Client: An aspartate on my target meets both an asparagine and an arginine from an antibody's light chain. The target is a STAS domain-containing protein from Gammaproteobacteria, and the binder is an Fv.

Target: MQSGQILVAERNGVNVIKMVGDVRLTLCISFDQFIDKMFSSDNFAQVIFDLSNAQAIDSTTLGLMAKISVICQDQFDLMPVVVSPDVGINRLLETMGFEDIFEIVRSSDQVFEPATPLRPDDDHSDEVTYRNKVIEAHKVLMSLNAGNREAFEDLIQSLEQGL

Starting design: VH: QVQLVQSGAEVKKPGASVKVSCKASGYTITSYNMHWVRQAPGQGLEWMGYIHRTGGLTEYHQNFKDRVTMTRDTSISTAYMELSRLRSDDTAVYYCARLRHKRDYYSGEYPWGQGTTVTVSS VL: DIVMSQSPSSLSASVGDRVTITCKSSQSIYNSFKGKNYLAWYQQKPGKSPKLLIYWASKLQSGVPDRFSGSGSGTDFTLTISSLQPEDFATYYCQQSRSGITFGQGTKLEIK

The predicted pose of the binder on its target:
């Protein structure tokens, strides 16, 4: 059973991030490391999220997607693209307010095939590191609108009290 | 000067297809989304879809999704809209346009093509 | 689709009159991340393609006379022409771009 993958590729500064299956927070540290690497590139031009094979995406991963959009808009004057042909995934994106921060298209067309899976960071798997990333990702979601703030404020209070 | 110049009027029979061209000048067509909008006689504006500036991705309105194809040839700065299985109620003026969309930071012009009349009659 | 409803469908007015056209959306077109309403107004004269007048509900497009103004937020929007001129005979459309693109059905302005 394939629990979930994030596959990445880059061509001429266009980064494709493909999500496959049930994408869980176990990839969040590797995904965040990829985010740093992608934006450090001298030729960065665009991000496309390909969600055509996603079955589920947890809220931490959604928060990291939102982080990419905030950086793209703030530092590069750019709105990233999301390819999402599935009705269920589209409803999830709309619920989180992603229509306000992404250009969402329902086409299943691909720009090019991603080839490189991100691996979980087994070397840095301590609970504090994951918890801090969860907090960060949800604070980004909460910054998007009042509905997200209401949805996640109790979770964040609980996580921050455990510090 | 930014301009969009469309192909000429077409007369078609039901069941045929039509392909309308839209030649852009004064800007790079990969810098902006290209939208297609139609207007039936005496009616309002109806958005059909667009071809996205990045990678030529497309989004079609559900009313046209199974009959429309939007493409472009960047080497000649030309966009295309093809509508298949034409019906008499597809009789309209078809426009290509740059529209203000969600995240549009570019200042400048938002031109429309001059329109292409497509008449579908038996 | 977000439905855009314009009122009135048509009106007649004299040169120099102040006219007001309304547009209502079936759901909010306010983008809370950017703090903008994704509403545009277009003018279309007979036999011509549409021309952008106003975007973000209230921002005047370059080259548009300042007798045109837009207002409103969320779901309720208004286009105002403060002193009607003969060249303002046209049909006016609102357009949302928060979720896809939809146009209002149009308001035909006839000048007496």
């Amino acid at each position: 059973m394939q629990s979930g993958q994030i596959l990445v590729a880059e061509r001429n500064g266009v980064n494709v991030i493909k999500m496959v299956g049930d994408v869980r927070l176990t990839l969040c540290i590797s995904f965040d490391q990829f985010i740093d690497k992608m934006f450090s590139s001298d030729n960065f031009a665009q991000v496309i999220f390909d969600l055509s094979n996603a079955q589920a995406i947890d809220s931490t991963t959604l928060g990291l997607m939102a982080k990419i959009s905030v950086i793209c808009q703030d530092q590069f004057d750019l709105m990233p693209v999301v390819v999402s042909p599935d009705v269920g995934i589209n409803r999830l994106l709309e619920t989180m307010g992603f229509e306000d921060i992404f250009e969402i298209v329902r086409s299943s067309d691909q720009v090019f095939e991603p080839a490189t899976p991100l691996r979980p960071d087994d070397d840095h798997s301590d609970e504090v590191t994951y918890r801090n990333k969860v907090i960060e990702a949800h604070k980004v979601l909460m910054s998007l609108n009042a509905g997200n703030r209401e949805a996640f404020e109790d979770l964040i209070q609980s996580l921050e009290q455990g510090l | 000067q930014v301009q969009l110049v469309q192909s000429g009027a077409e007369v078609k029979k039901p069941g045929a297809s039509v392909k309308v061209s839209c030649k852009a000048s004064g800007y790079t067509i990969t810098s902006y989304n290209m939208h297609w909008v139609r207007q039936a006689p005496g009616q309002g504006l109806e958005w059909m879809g667009y071809i996205h500036r990045t990678g030529g991705l497309t989004e079609y309105h559900q009313n046209f999704k199974d009959r429309v194809t939007m493409t472009r040839d960047t080497s000649i700065s030309t966009a295309y809209m093809e509508l298949s299985r034409l019906r008499s109620d597809d009789t309209a003026v078809y426009y290509c346009a740059r529209l203000r969309h969600k995240r549009d930071y570019y200042s400048g012009e938002y031109p429309w093509g001059q329109g292409t009349t497509v008449t579908v009659s038996s | 689709d977000i439905v855009m409803s314009q009122s009135p469908s048509s009106l007649s007015a004299s040169v120099g009159d102040r006219v007001t056209i309304t547009c209502k959306s079936s759901q909010s077109i306010y983008n809370s991340f950017k703090g903008k309403n994704y509403l545009a107004w277009y003018q279309q004269k007979p036999g011509k393609s549409p021309k952008l007048l106003i975007y973000w509900a209230s921002k005047l497009q370059s080259g548009v006379p300042d007798r045109f103004s837009g207002s409103g937020s969320g779901t309720d929007f208004t286009l105002t022409i403060s002193s009607l001129q003969p060249e303002d005979f046209a049909t006016y459309y609102c357009q949302q771009s928060r979720s896809g693109i939809t146009f209002g059905q149009g308001t035909k302005l006839e000048i007496k």

Consultant: Every structure and binding outcome here is a prediction, with no experimental measurement behind it. Numbering runs sequentially along each chain.

Client: Light-chain Phe33 rests against target Val70, Ile101 and Leu144. Does phenylalanine 33 to leucine improve binding?

Consultant: No, predicted binding is far worse, so the start remains the running best. No reliable pose emerges. Leucine is hydrophobic too, but may be too small to cover this helical patch as the ring does.

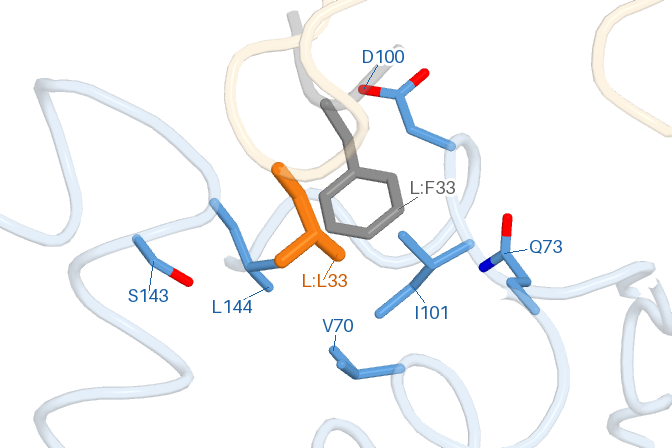
Light-chain phenylalanine 33 (gray) to leucine (orange), with target residues including Val70, Ile101 and Leu144 in blue. Here and below, any dashes link polar atoms that lie close in one sampled model; the text follows the consensus of the predictions, so the two can differ.

Client: Heavy-chain Tyr105 only grazes target Gln73 and Asp77. Tyrosine 105 to glutamate: good idea or bad?

Consultant: Good idea. Predicted affinity rises greatly, and this becomes the running best. Glutamate finds no stable partner, though heavy-chain Leu57 gains packing against target Ile48. The contacts don't explain so large a gain.

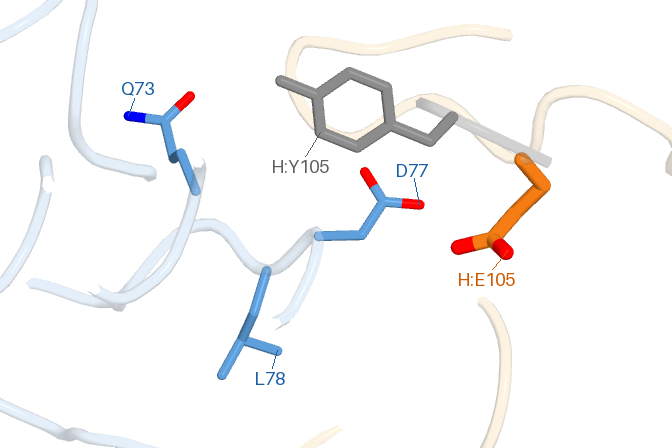
Heavy-chain tyrosine 105 to glutamate, near target Gln73, Asp77 and Leu78.

Client: Light-chain Ser32 hydrogen-bonds to the backbone of target Leu144. True or false: serine 32 to methionine binds about as well as the running best?

Consultant: True, as modelled, and serine stays. Methionine gives up that bond and leans on target Asn145, while heavy-chain Leu57 reaches target Val81. The added packing may offset the loss.

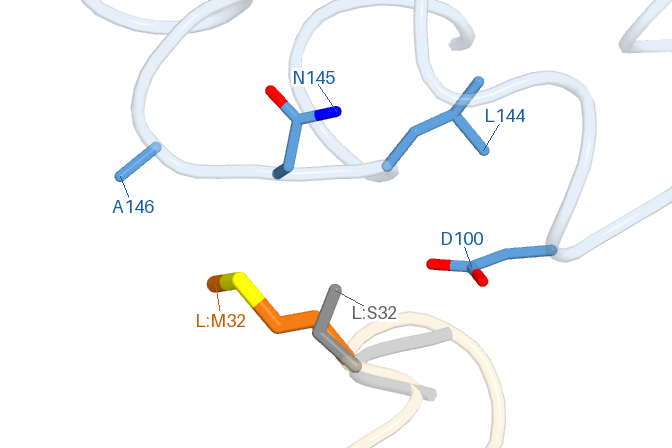
Light-chain serine 32 to methionine, near target Leu144 and Asn145.

Client: Heavy-chain Lys102 lies against target Met79 and hydrogen-bonds to the backbone of target Glu99. Is binding better with lysine 102 to asparagine?

Consultant: No, it is predicted to be worse. Asparagine keeps the Met79 contact but loses the bond, probably for lack of reach. Elsewhere one hydrogen bond appears, but light-chain Ser32 loses its bond, and packing against target Ile48 and Val105 thins.

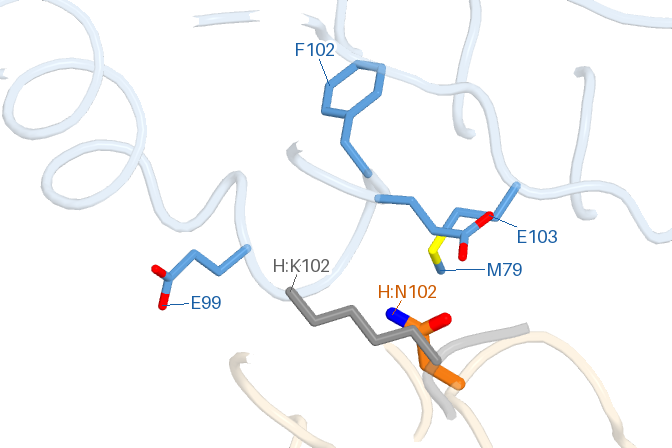
Heavy-chain lysine 102 to asparagine, near target Met79 and Glu99.

Client: Light-chain Arg98 forms a salt bridge with that target aspartate, Asp100. My colleague thinks arginine 98 to alanine binds more poorly. Is that so?

Consultant: Yes, far more poorly by prediction. Alanine merely brushes target Glu99. Losing the charge pair is the likely cost, and new packing between heavy-chain Arg103 and target Glu103 doesn't make up for it.

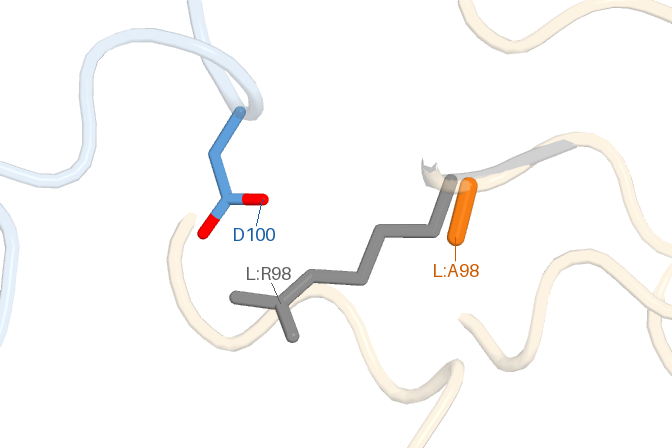
Light-chain arginine 98 to alanine, beside target Asp100.

Client: Heavy-chain Gly55 just skims target Val111. What does glycine 55 to alanine do to affinity?

Consultant: It reduces predicted affinity. Alanine makes only faint contact with target Ile48 and Val111. Heavy-chain Thr58 gains hydrogen bonds, but heavy-chain Asn33, His52 and Thr54 lose contacts with target Glu103, Val81 and Gln46, respectively. The loop may need glycine's backbone freedom to seat its neighbours.

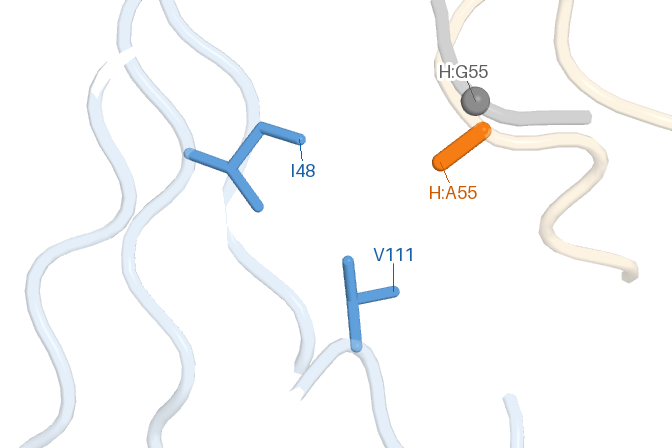
Heavy-chain glycine 55 to alanine, near target Ile48 and Val111.

Client: Heavy-chain Thr58 lightly touches target Val105 and Ser107. Does threonine 58 to tyrosine strengthen binding?

Consultant: No, computed binding stays about the same, so threonine remains. Tyrosine lies along target Ser107, Ser108 and Asp109, bonding backbone to backbone with Ser107. Other hydrogen bonds form too, but packing is lost at target Gln46 and Val105, so the changes may cancel.

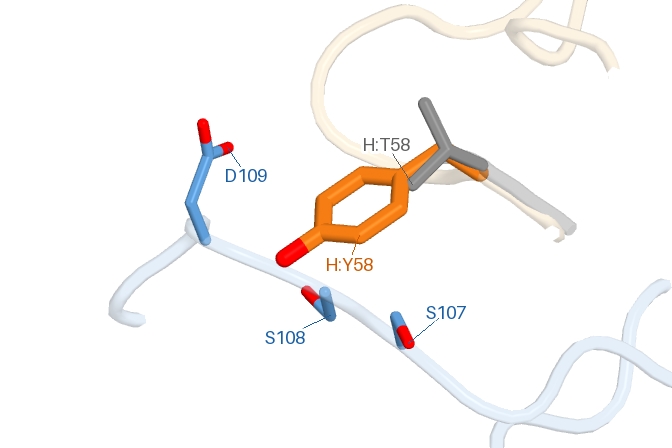
Heavy-chain threonine 58 to tyrosine, near target Ser107, Ser108 and Asp109.

Client: Back to light-chain Arg98 and its bridge to target Asp100. Arginine 98 to lysine: good idea or bad?

Consultant: Good idea. Expected affinity rises, and this candidate becomes the running best. Lysine keeps the salt bridge, which, set beside the alanine result, suggests that positive charge matters here. The contacts don't show why lysine beats arginine.

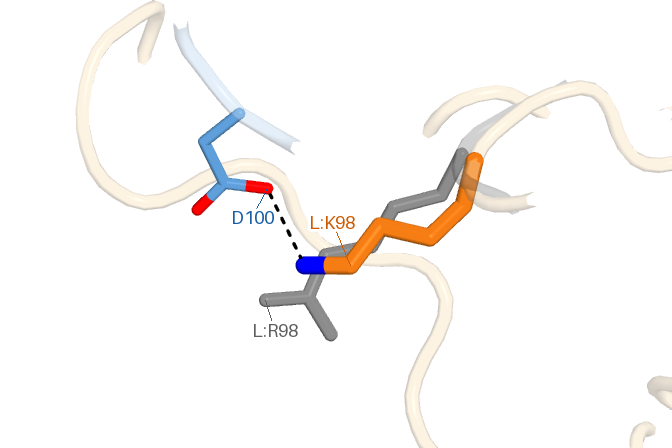
Light-chain arginine 98 to lysine, beside target Asp100.

Client: Heavy-chain Thr58 now shares a backbone hydrogen bond with target Ser107. True or false: threonine 58 to isoleucine and the running best bind about equally?

Consultant: False; the candidate is predicted to bind far worse. The antibody sits differently, isoleucine holds no lasting contact, and heavy-chain Leu57 and His101 let go of target Val83 and Glu103, respectively. Bulk alone seems an unlikely cause, since tyrosine is tolerated. Perhaps a branched side chain without a hydroxyl suits this polar loop poorly.

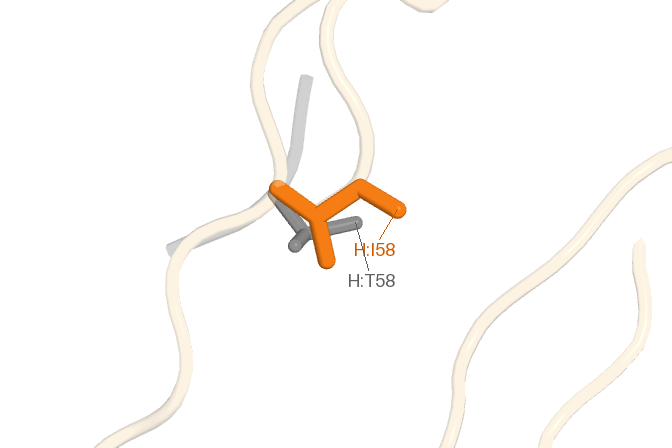
Heavy-chain threonine 58 to isoleucine, with the old binder laid onto the new pose and no target residue near enough to draw.

Client: Light-chain Phe33 now touches target Gln73 as well as Val70, Ile101 and Leu144. Is binding better with phenylalanine 33 to methionine?

Consultant: No, modelled binding is far worse. Methionine keeps Ile101 and Leu144 but misses Val70 and Gln73. A slim, flexible side chain apparently cannot stand in for the broad, flat ring.

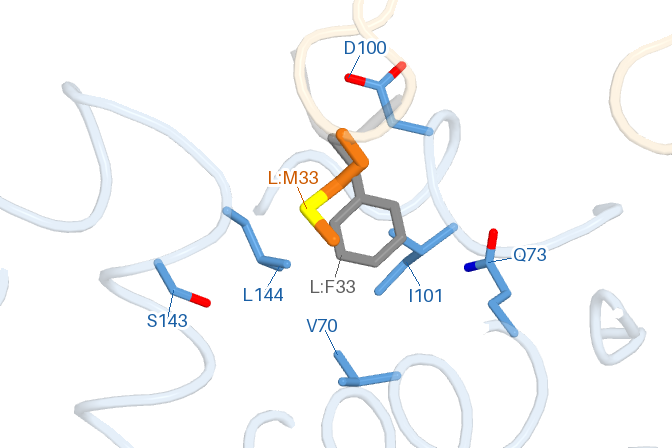
Light-chain phenylalanine 33 to methionine, near target Val70, Gln73, Ile101 and Leu144.

Client: For that same light-chain ring on that patch, my colleague expects phenylalanine 33 to glycine to weaken binding. Do you agree?

Consultant: Yes, the predicted loss is large, and the complex has no dependable arrangement. Glycine removes the side chain entirely. Together with leucine and methionine, it points to the ring as an anchor.

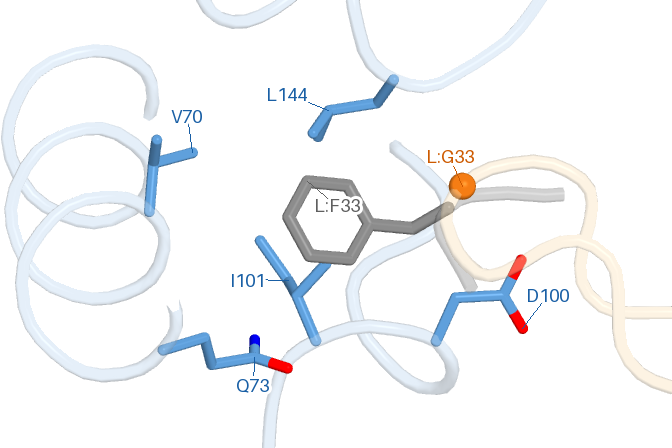
Light-chain phenylalanine 33 to glycine, laid onto the earlier pose near target Val70, Ile101 and Leu144.

Client: Heavy-chain Gly56 has no consistent contact with the target. What does glycine 56 to glutamine do to affinity?

Consultant: It sharply reduces predicted affinity. The pose becomes uncertain, so contacts cannot supply a reason. Glycine adopts backbone angles that other residues resist, and this turn may depend on them, or simply lack room for a side chain.

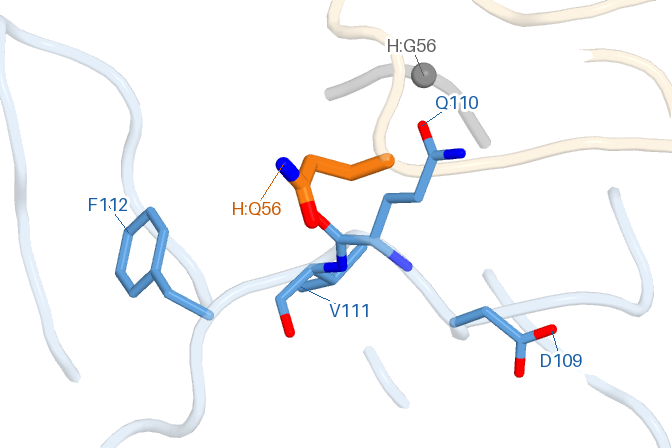
Heavy-chain glycine 56 to glutamine, laid onto the earlier pose near target Asp109, Gln110 and Val111.

Client: Heavy-chain Arg103 touches target Gln73 and Met79 in the starting design, but has no steady partner in the running best. Does arginine 103 to glycine improve binding?

Consultant: Yes, computed binding goes up, making this the running best. Glycine only grazes target Met79 and Glu103. However, heavy-chain Tyr50 now hydrogen-bonds to target Glu103, heavy-chain Tyr106 bonds to the backbone of target Asp77, and heavy-chain Lys102 settles against target Glu99. Removing a bulky, unengaged side chain plausibly lets the others move closer.

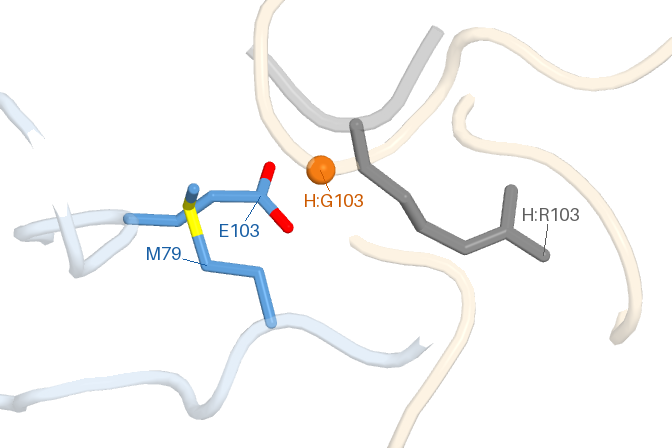
Heavy-chain arginine 103 to glycine, near target Met79 and Glu103.

Client: Light-chain Asn31 sits against target Asp100 and hydrogen-bonds to its backbone. Asparagine 31 to tyrosine: good idea or bad?

Consultant: Bad idea; predicted binding drops. Tyrosine keeps both interactions, but light-chain Ser32 loses its backbone bond to Asp100, and light-chain Phe33 loses touch with target Gln73. The larger side chain probably nudges its neighbours out of place.

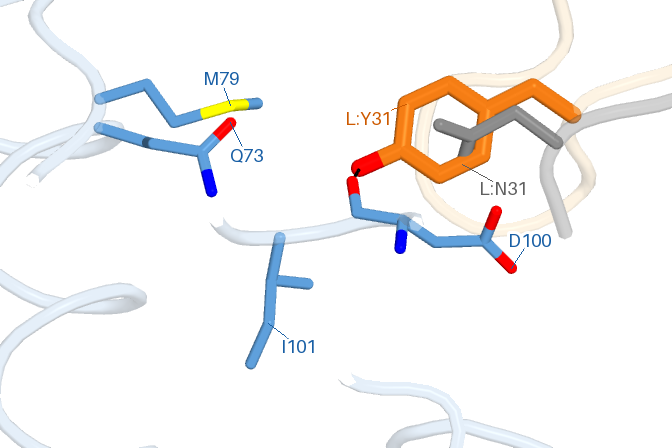
Light-chain asparagine 31 to tyrosine, near target Gln73 and Asp100.

Client: Light-chain Ser99 hydrogen-bonds to target Glu99. True or false: serine 99 to glycine binds about as well as the running best?

Consultant: True, they are predicted to bind about equally, and serine is retained. Glycine makes no persistent contact. The lost bond may be worth little because water can satisfy the glutamate instead.

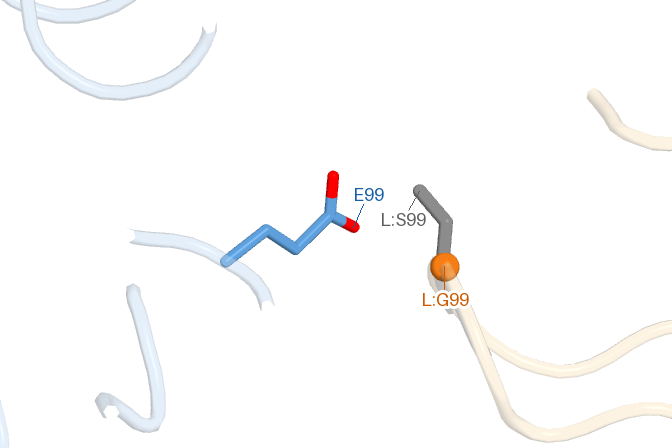
Light-chain serine 99 to glycine, beside target Glu99.

Client: Heavy-chain Lys102 now rests against target Met79 and Glu99, still bonding to the latter's backbone. Is binding better with lysine 102 to aspartate?

Consultant: No, it is expected to be worse. Aspartate scarcely reaches target Met79, Glu99 and Glu103. Heavy-chain Tyr50 and Thr54 lose contacts, although heavy-chain Thr58 and Glu59 gain some. Repulsion from the target's glutamates could contribute, but neutral asparagine also falls short, so lost reach or lost positive charge is the likelier common cause.

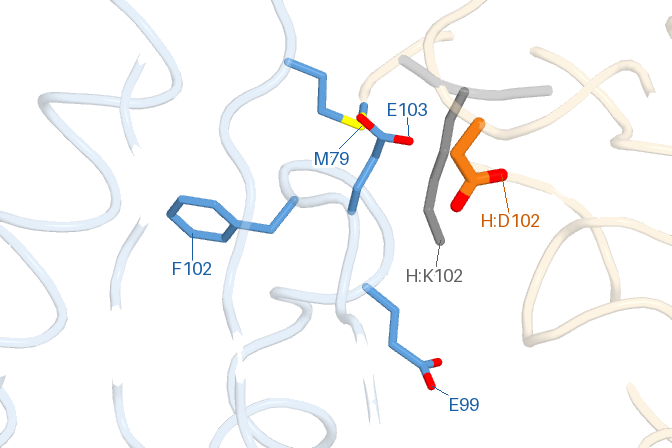
Heavy-chain lysine 102 to aspartate, near target Met79, Glu99 and Glu103.

Client: Which candidate is best overall?

Consultant: The one with three replacements: heavy-chain tyrosine 105 to glutamate, light-chain arginine 98 to lysine and heavy-chain arginine 103 to glycine. It is predicted to bind far better than the start, with a confidently modelled interface.

Final design: VH: QVQLVQSGAEVKKPGASVKVSCKASGYTITSYNMHWVRQAPGQGLEWMGYIHRTGGLTEYHQNFKDRVTMTRDTSISTAYMELSRLRSDDTAVYYCARLRHKGDEYSGEYPWGQGTTVTVSS VL: DIVMSQSPSSLSASVGDRVTITCKSSQSIYNSFKGKNYLAWYQQKPGKSPKLLIYWASKLQSGVPDRFSGSGSGTDFTLTISSLQPEDFATYYCQQSKSGITFGQGTKLEIK

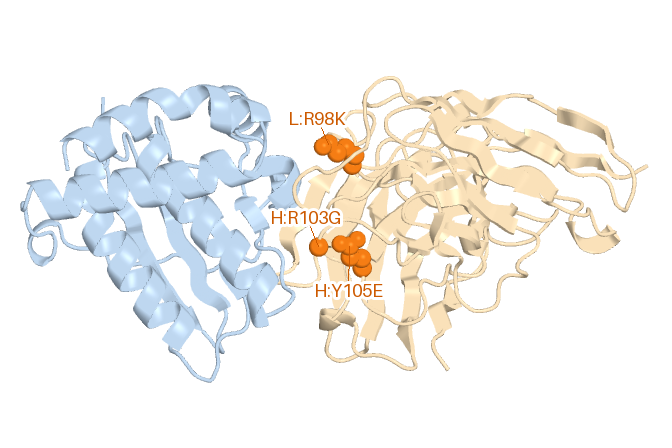
The whole final complex, with the target pale blue, the binder pale orange and the side chains that differ from the start as orange spheres.

Client: So what does this target want from a binder?

Consultant: On the light chain, the predictions favor phenylalanine at 33 against target Val70, Gln73, Ile101 and Leu144. Target Asp100 is best met by a compact asparagine at 31 and a positive charge at 98, with lysine ahead of arginine.

On the heavy chain, they favor lysine at 102, long enough to lie along target Met79 and reach the Glu99 backbone, with glycine at 103 and glutamate at 105. In the final model, heavy-chain Asn33, Tyr50 and His52 hydrogen-bond to target Glu103, while heavy-chain Thr54 and Leu57 cover hydrophobic residues on the target's strands, though no replacement tests those positions.

The predictions argue against shrinking the light-chain ring, removing the charge at light-chain 98, crowding light-chain 31 or shortening heavy-chain 102. They also disfavor isoleucine at heavy-chain 58 and side chains at heavy-chain 55 and 56, where glycines that hardly touch the target appear to let the loop fit.